Interviewer: The target is holo-[acyl-carrier-protein] synthase from a Mycoplasmatota bacterium, the enzyme that attaches the phosphopantetheine arm to acyl carrier protein. The chain shown may be only one domain of it. The binder is a 94-residue minibinder. What does the site look like?

Target sequence: MSKHIGIDIVEFEEIKERLTDRFVDRILSEQELNKYHQIKNTGRKISYLAGRFAAKEAYTKVYKKFDEPLNFKDVIILNDEFGAPYIVSKYRPEDHVSVSISHSRNYAVAICIKE
Starting binder: GDDDDVDIRIVAFEESKSGDDDLFLLLIEVRYGGDDDDVEPFAAVALRDEDGNWSVELYSSDSDEPIDSFSLPGDSNKDELIEEVVKKLREVVQ

The predicted pose of the binder on its target:
Amino acid sequence: MSKHIGIDIVEFEEIKERLTDRFVDRILSEQELNKYHQIKNTGRKISYLAGRFAAKEAYTKVYKKFDEPLNFKDVIILNDEFGAPYIVSKYRPEDHVSVSISHSRNYAVAICIKE
Amino acid sequence: GDDDDVDIRIVAFEESKSGDDDLFLLLIEVRYGGDDDDVEPFAAVALRDEDGNWSVELYSSDSDEPIDSFSLPGDSNKDELIEEVVKKLREVVQ
């Protein structure tokens, strides 16, 4: 079976330029917002937000179309007991989509792969 | 010429898995023309194919589709992967 891959690269500076409460609220689920607001360091807040944004963009790219407009709040990126990210999504709950996120000083990259 | 003033740097390298299969994710910066302000990010993903070789795809920040793809033998190591990614990316950005 061929894999379906979505990938996205997000620049931290672009996030900083667009940063508003409304922007953050459109991207992050309640659980992710709680984590975001617990982060004290501004650079780490930007890195967290950039990684989540990249992951959710990458997730949408795995699929060509949804039956309804996708709400990023309903694509939730959590961490397991080993710190690895995983996806909980309302849109295709039966699918297994793996996610990986990495950061440099200036960018986040995320990949989503549907088996 | 050979000194096209393109500087390519791997700025993040992630080893992960997709299911049981190895996965490498690279974040790459390309600096054009010696201009510190002319930097473009790229990504590379390497996944095992059905034959156990590496299937590698390159991505720009502007495209949902890979801008290039190539294969490496399954016994290729990380340094060999990086070397080929840099080589292919240099060809694409020229």

Designer: Mostly exposed strand. Target residues Ile5, Ile7, Ile9, Val109, Ile111 and Ile113 give it a greasy face. Around that lie polar and charged groups: Ser100, Ser102, Ser104, Tyr107, Lys3, Glu14, Lys61 and Glu115. The starting binder covers the greasy part with Leu23, Leu25 and Leu27 on its strand 2 and Pro41, Ala43, Val45 and Leu47 on strand 3. Its Asp21 pairs with target Lys3, and its Asp64 with target Lys61. Everything here, poses and verdicts alike, is computed by structure prediction; none of it is measured.

Interviewer: The starting design is the first reference. Give me a call on Ser61 to Lys: keep, cut, or indifferent?

Designer: Keep; predicted binding improves. Binder residue 61 sits in a loop, where Ser only rests on target Ile9. Lys keeps that contact and adds a salt bridge to target Glu14. Opposite charges meeting probably explain the gain. The reference now carries Lys61.

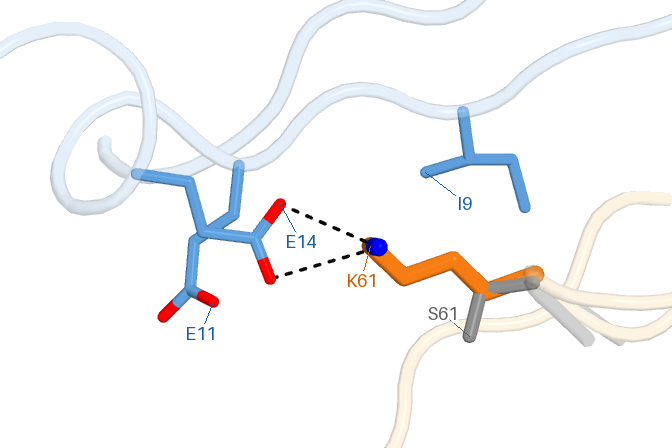
Ser61 to Lys on the binder, old side chain gray and new one orange, with target Ile9, Glu11 and Glu14 in blue. Here and below, any dashes link polar atoms that lie close in one sampled model; some don't hold up in repeat predictions, and the text doesn't count them.

Interviewer: Weaker or stronger: the binder with Ser55 to Ala?

Designer: Neither, by prediction. Residue 55 is on strand 4 and has no steady contact with the target as Ser or as Ala. Losing a hydroxyl there likely costs nothing because the target never meets it. The reference stays as it is.

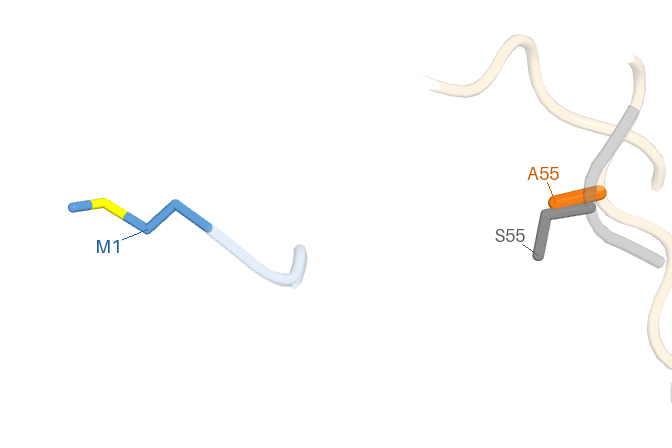
Ser55 to Ala on the binder, with target Met1.

Interviewer: Tag this four-part variant better, worse or tie: Leu27 to Arg, Pro41 to Ala, Phe42 to His and Glu57 to Asp.

Designer: Worse, and by a wide margin in the predictions. In the reference, Leu27 on strand 2 lies against target Ser104, Tyr107 and Val109. Arg27 loses Tyr107, though it hydrogen-bonds to Ser102. Ala41 keeps Pro41's contacts with Ile9 and Tyr107, while residues 42 and 57 have little contact to lose. A charge in a greasy spot is a plausible culprit, but the trial can't separate the four. The reference holds.

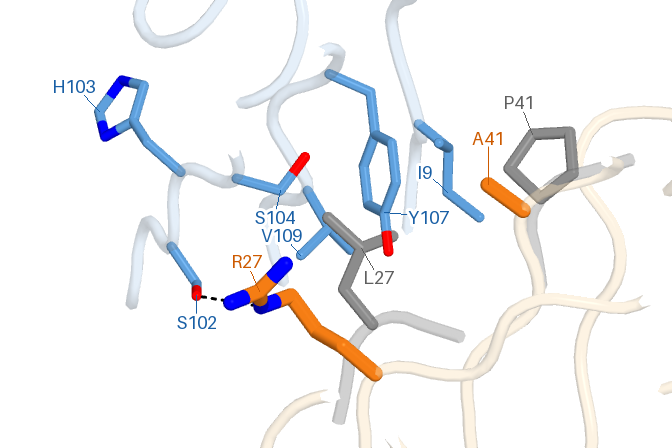
Leu27 to Arg and Pro41 to Ala on the binder, with target Ile9, Ser102, His103, Ser104, Tyr107 and Val109.

Interviewer: What happens to binding with Asp21 to Glu, Leu25 to Ile, Glu29 to Pro and Glu65 to Ala together?

Designer: It likely goes down, a long way. The model no longer places this variant reliably, so there are no new contacts to read. At stake are Asp21's salt bridge to target Lys3, Leu25's packing on Val109 and Ile111, Glu29's contact with Tyr107 and Glu65's salt bridge to target Lys64. Pro also can't supply the backbone hydrogen bond a strand often uses, which may matter at 29. Blame stays shared, and the reference is unchanged.

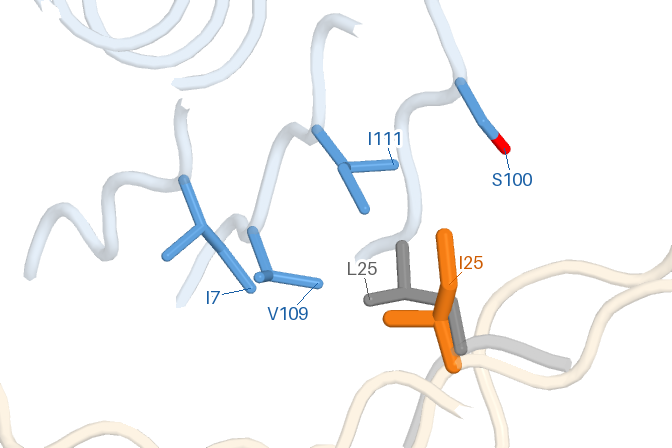
Leu25 to Ile on the binder, the variant laid onto the earlier pose, with target Ile7, Ser100, Val109 and Ile111.

Interviewer: Is the combination of Glu14 to Leu, Ser16 to Tyr, Leu27 to Asn and Ala43 to Leu a neutral change as far as binding goes?

Designer: No, it's strongly detrimental in the predictions. The binder shifts on the target. Asn27 gains hydrogen bonds to Ser102 and Tyr107 but leaves Ser104, and Leu43 keeps Ile7 but loses Ile9. Elsewhere, binder Lys61 lets go of target Glu14. The new polar contacts apparently don't repay the lost fit, though no single substitution can be blamed. The reference stands.

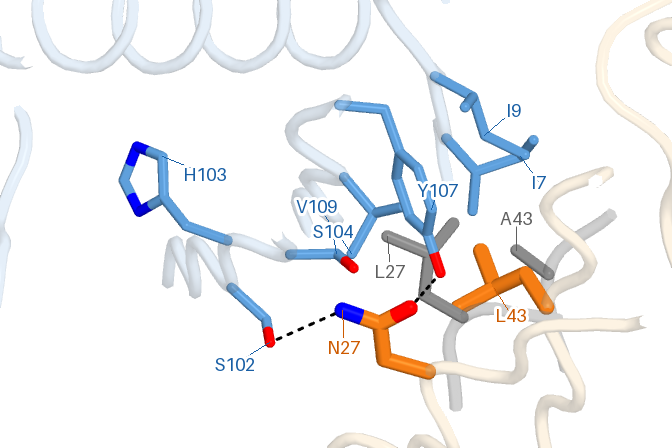
Leu27 to Asn and Ala43 to Leu on the binder, with target Ile7, Ile9, Ser102, His103, Ser104, Tyr107 and Val109.

Interviewer: Is the Glu14 to Lys variant worse at binding the target than the reference?

Designer: No, it is predicted to be equivalent. Binder residue 14, on strand 1, only grazes target Ser100 and Ser102. Lys grazes the same pair plus Ile101. Reversing the charge probably matters little because neither side chain finds a firm partner. Glu14 remains in the reference.

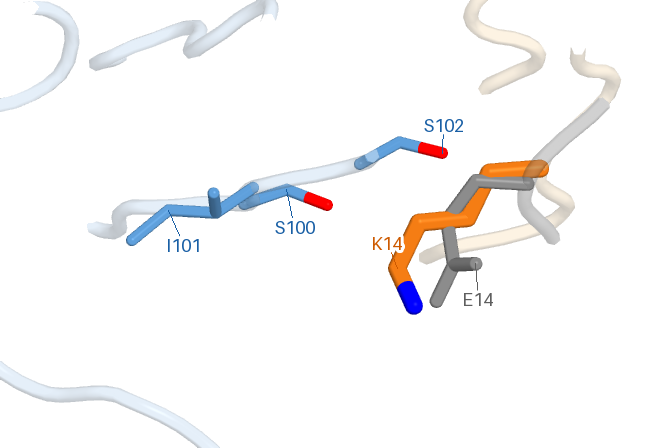
Glu14 to Lys on the binder, with target Ser100, Ile101 and Ser102.

Interviewer: Give me a call on Ser18 to Gly, Leu25 to Met, Leu27 to Ser and Leu47 to Arg: keep, cut, or indifferent?

Designer: Cut; predicted binding worsens greatly. The pose moves again. Gly18 drops Ser18's hydrogen bond to target Glu115, Met25 trades Val109 for Ser100 and Ile113, Ser27 keeps only Val109, and Arg47 swaps Ile5 and Ile113 for Met1. Asp21's salt bridge to Lys3 goes too. Less greasy surface in the middle is a likely cause, with the shares unknown. The reference is unaltered.

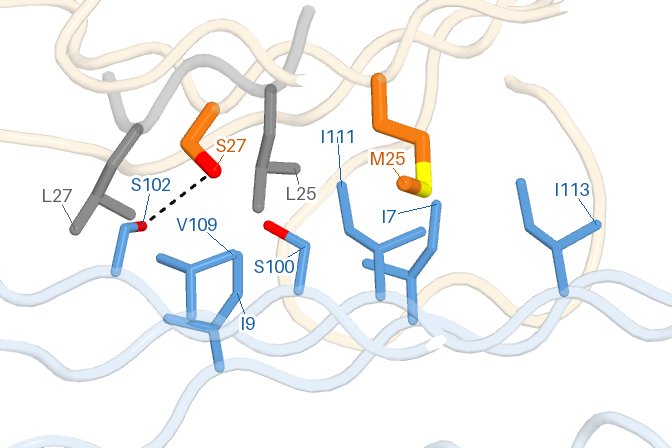
Leu25 to Met and Leu27 to Ser on the binder, with target Ile7, Ile9, Ser100, Ser102, Val109, Ile111 and Ile113.

Interviewer: Weaker or stronger: the binder with Ala12 to Glu?

Designer: Much weaker, by prediction. Ala12, on strand 1, lies lightly near target Ser102 and His103. Glu12 stays near Ser102 only, while neighbouring Val11 loses Ser104 and Leu25 loses Ile111. A larger, charged side chain probably disturbs a close fit. Ala12 stays.

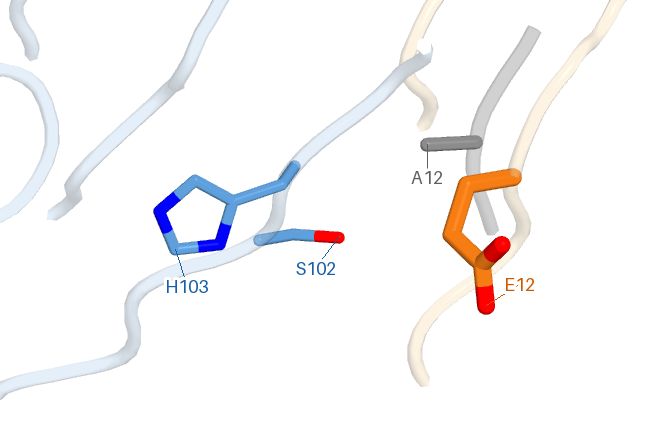
Ala12 to Glu on the binder, with target Ser102 and His103.

Interviewer: Tag the Leu27 to Phe variant with one of: better, worse, tie.

Designer: Worse, again by a wide predicted margin, and this time the substitution stands alone. Phe27 reaches Ser102 and Val109 but gives up Ser104 and Tyr107. It is still greasy, so the likely problem is its bulk and shape. Leu27 stays in the reference.

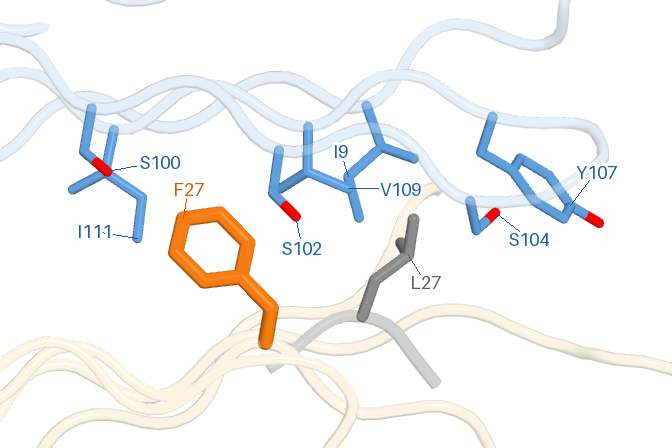
Leu27 to Phe on the binder, with target Ile9, Ser100, Ser102, Ser104, Tyr107, Val109 and Ile111.

Interviewer: What happens to binding with Glu14 to Gln, Ser16 to Arg, Leu25 to Tyr and Ser60 to Trp?

Designer: It likely goes down sharply. The model can't settle on a placement, so the new contacts are unknown. Of the four originals, only Leu25 has firm packing, on target Val109 and Ile111; the others just graze the surface. Three bulky newcomers may crowd the interface, but which one does the harm is open. The reference persists.

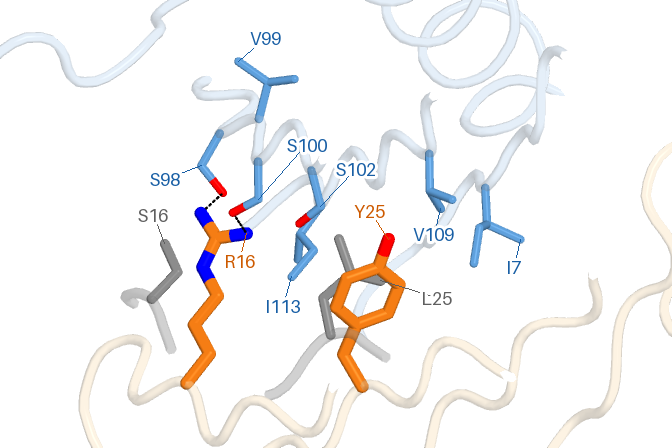
Leu25 to Tyr and Ser16 to Arg on the binder, with target Ile7, Ser98, Val99, Ser100, Ser102, Val109 and Ile113.

Interviewer: Is Asp3 to Asn a neutral change as far as binding goes?

Designer: Yes, neutral in the predictions. Residue 3 is in a loop near the binder's start and has no steady contact with the target either way. Removing its charge likely goes unnoticed at that distance. The reference keeps Asp3.

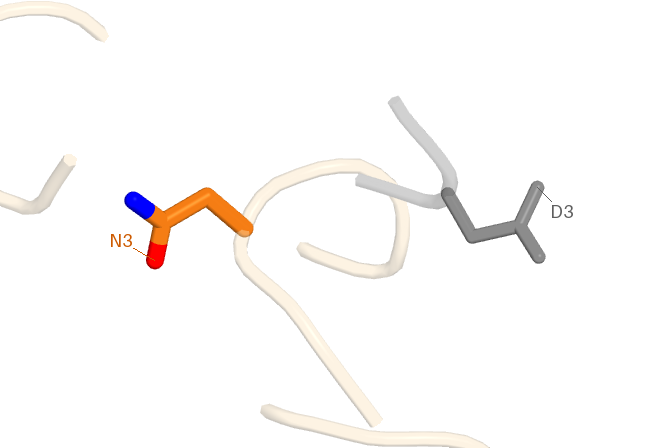
Asp3 to Asn on the binder, old binder laid onto the new pose, with no target residue close enough to draw.

Interviewer: Is the variant with Val11 to Thr, Glu14 to Asn, Ser18 to Ala and Asp38 to Asn worse at binding the target than the reference?

Designer: No, it is predicted to be better. Asn14 now hydrogen-bonds to target Ser100, which Glu14 only grazed. Ala18 gives up a hydrogen bond to Glu115 and packs on Ile113 instead. Thr11 touches its surroundings more lightly than Val11 did, and residue 38 has no steady contact before or after. The new contacts at 14 and 18 may help, but the credit belongs to the set. All four join Lys61 in the reference.

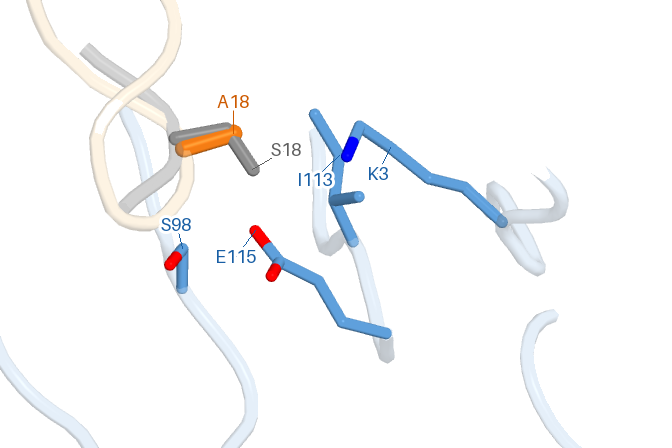
Ser18 to Ala on the binder, with target Lys3, Ser98, Ile113 and Glu115.

Interviewer: On that updated reference, give me a call on Leu25 to Arg: keep, cut, or indifferent?

Designer: Cut; predicted binding worsens greatly. Leu25 packs on target Ser100, Val109 and Ile111. Arg25 loses Val109, and the hydrogen bonds from Asn14 and Ser16 to Ser100 vanish as well. A charge pressed among greasy side chains is the likely cost. Leu25 stays.

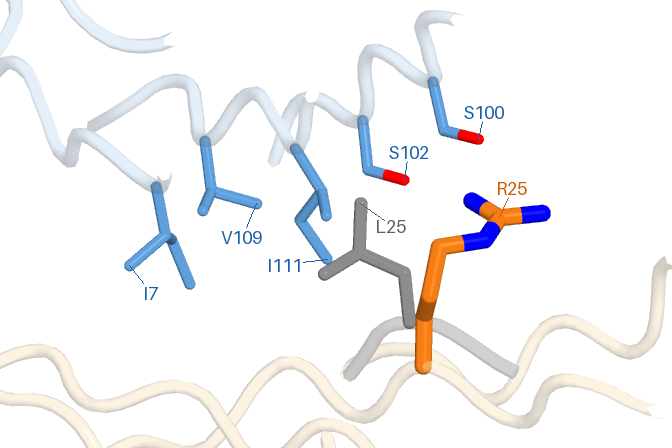
Leu25 to Arg on the binder, with target Ile7, Ser100, Ser102, Val109 and Ile111.

Interviewer: Weaker or stronger: the binder with Glu50 to Asp?

Designer: Neither, by prediction. Glu50, in a loop, just brushes target Met1, and the shorter Asp doesn't reach it. So slight a contact is probably worth little. The reference keeps Glu50.

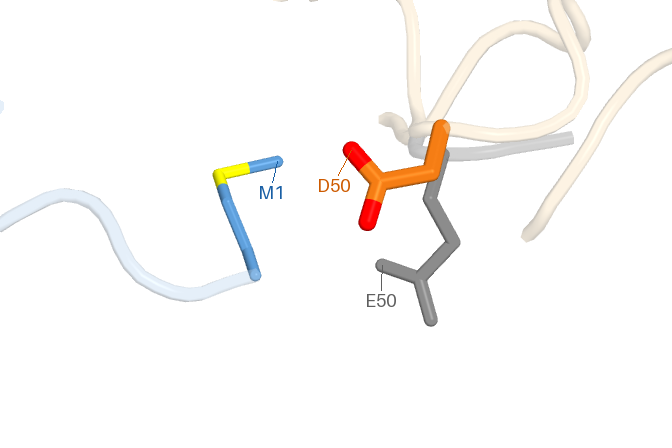
Glu50 to Asp on the binder, with target Met1.

Interviewer: Tag the variant with Asn14 to Lys, Glu29 to Asp, Glu50 to Pro and Asp64 to Met: better, worse or tie?

Designer: Worse, far worse in the predictions. Lys14 swaps the Ser100 bond for one to the backbone of target Ile101. Asp29 bonds to Tyr107 but loses Ser104, Met64 gives up the salt bridge to target Lys61, and Pro50 loses its brush with Met1. The lost charge pairing at 64 and the shorter acid at 29 are both suspects, and the trial doesn't choose between them. The reference is kept.

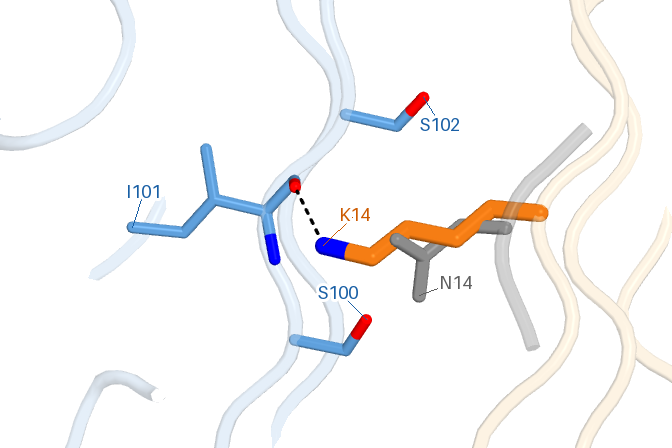
Asn14 to Lys on the binder, with target Ser100, Ile101 and Ser102.

Interviewer: What happens to binding in the Lys61 to Ile variant?

Designer: It likely goes down, plainly though not drastically. Ile61 still packs on target Ile9 but can't form the salt bridge to target Glu14. Since the greasy contact survives, the missing charge is the probable reason. Lys61 stays.

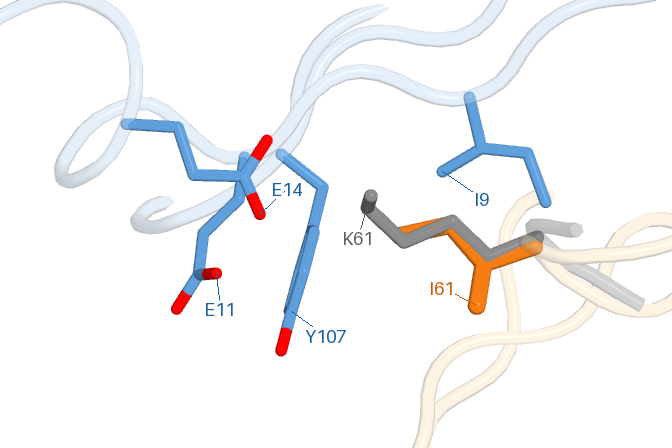
Lys61 to Ile on the binder, with target Ile9, Glu11, Glu14 and Tyr107.

Interviewer: Is Glu29 to Gln a neutral change as far as binding goes?

Designer: No, it's heavily detrimental in the predictions. Glu29, on strand 2, hydrogen-bonds to target Ser104 and packs on Tyr107. Gln29 only skims Asn106 and Tyr107, and Leu25 loses Ser100. The two side chains are nearly the same size, so the negative charge probably matters here. Glu29 stays.

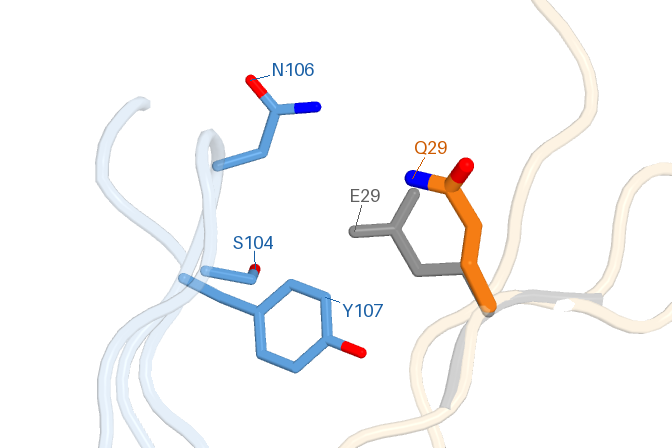
Glu29 to Gln on the binder, with target Ser104, Asn106 and Tyr107.

Interviewer: So which design ends up on top?

Designer: The reference set by the four-part substitution at 11, 14, 18 and 38, which also carries Lys61. It is predicted to bind better than the starting design; whether it binds in reality is unknown.

Best design: GDDDDVDIRITAFNESKAGDDDLFLLLIEVRYGGDDDNVEPFAAVALRDEDGNWSVELYSKDSDEPIDSFSLPGDSNKDELIEEVVKKLREVVQ

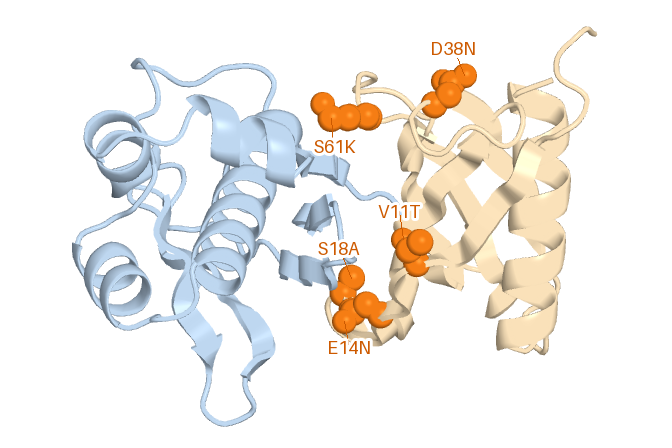
The whole final complex, target pale blue and binder pale orange, with the side chains that differ from the start as orange spheres.

Interviewer: What does this target want from a binder?

Designer: The predictions favor a greasy center with well-placed charges around it. Leu25 and Leu27 carry much of that center, against target Val109, Ile111 and Tyr107. Arg at 25 and Phe at 27 each fail alone. Ile, Met and Tyr at 25, and Arg, Asn and Ser at 27, appear only in failing groups, which agrees without proving it.

Around the center, position 61 wants a positive side chain facing target Glu14: Lys beats both Ser and Ile. Position 29 wants Glu. Gln fails alone, while Asp and Pro fail in company. Position 12 favors small Ala over Glu. Asp21 and Asp64 pair with target Lys3 and Lys61 and look worth keeping, though neither is tested alone.

Position 14 is more tolerant, since Glu and Lys tie there. Asn14 and Ala18 belong to a winning set, so their separate worth is unsettled. The single substitutions tried at 3, 50 and 55 change little, as expected where contact is faint or absent. What to avoid is charge or misfitting bulk in the greasy center, and giving up a charged partner at the rim.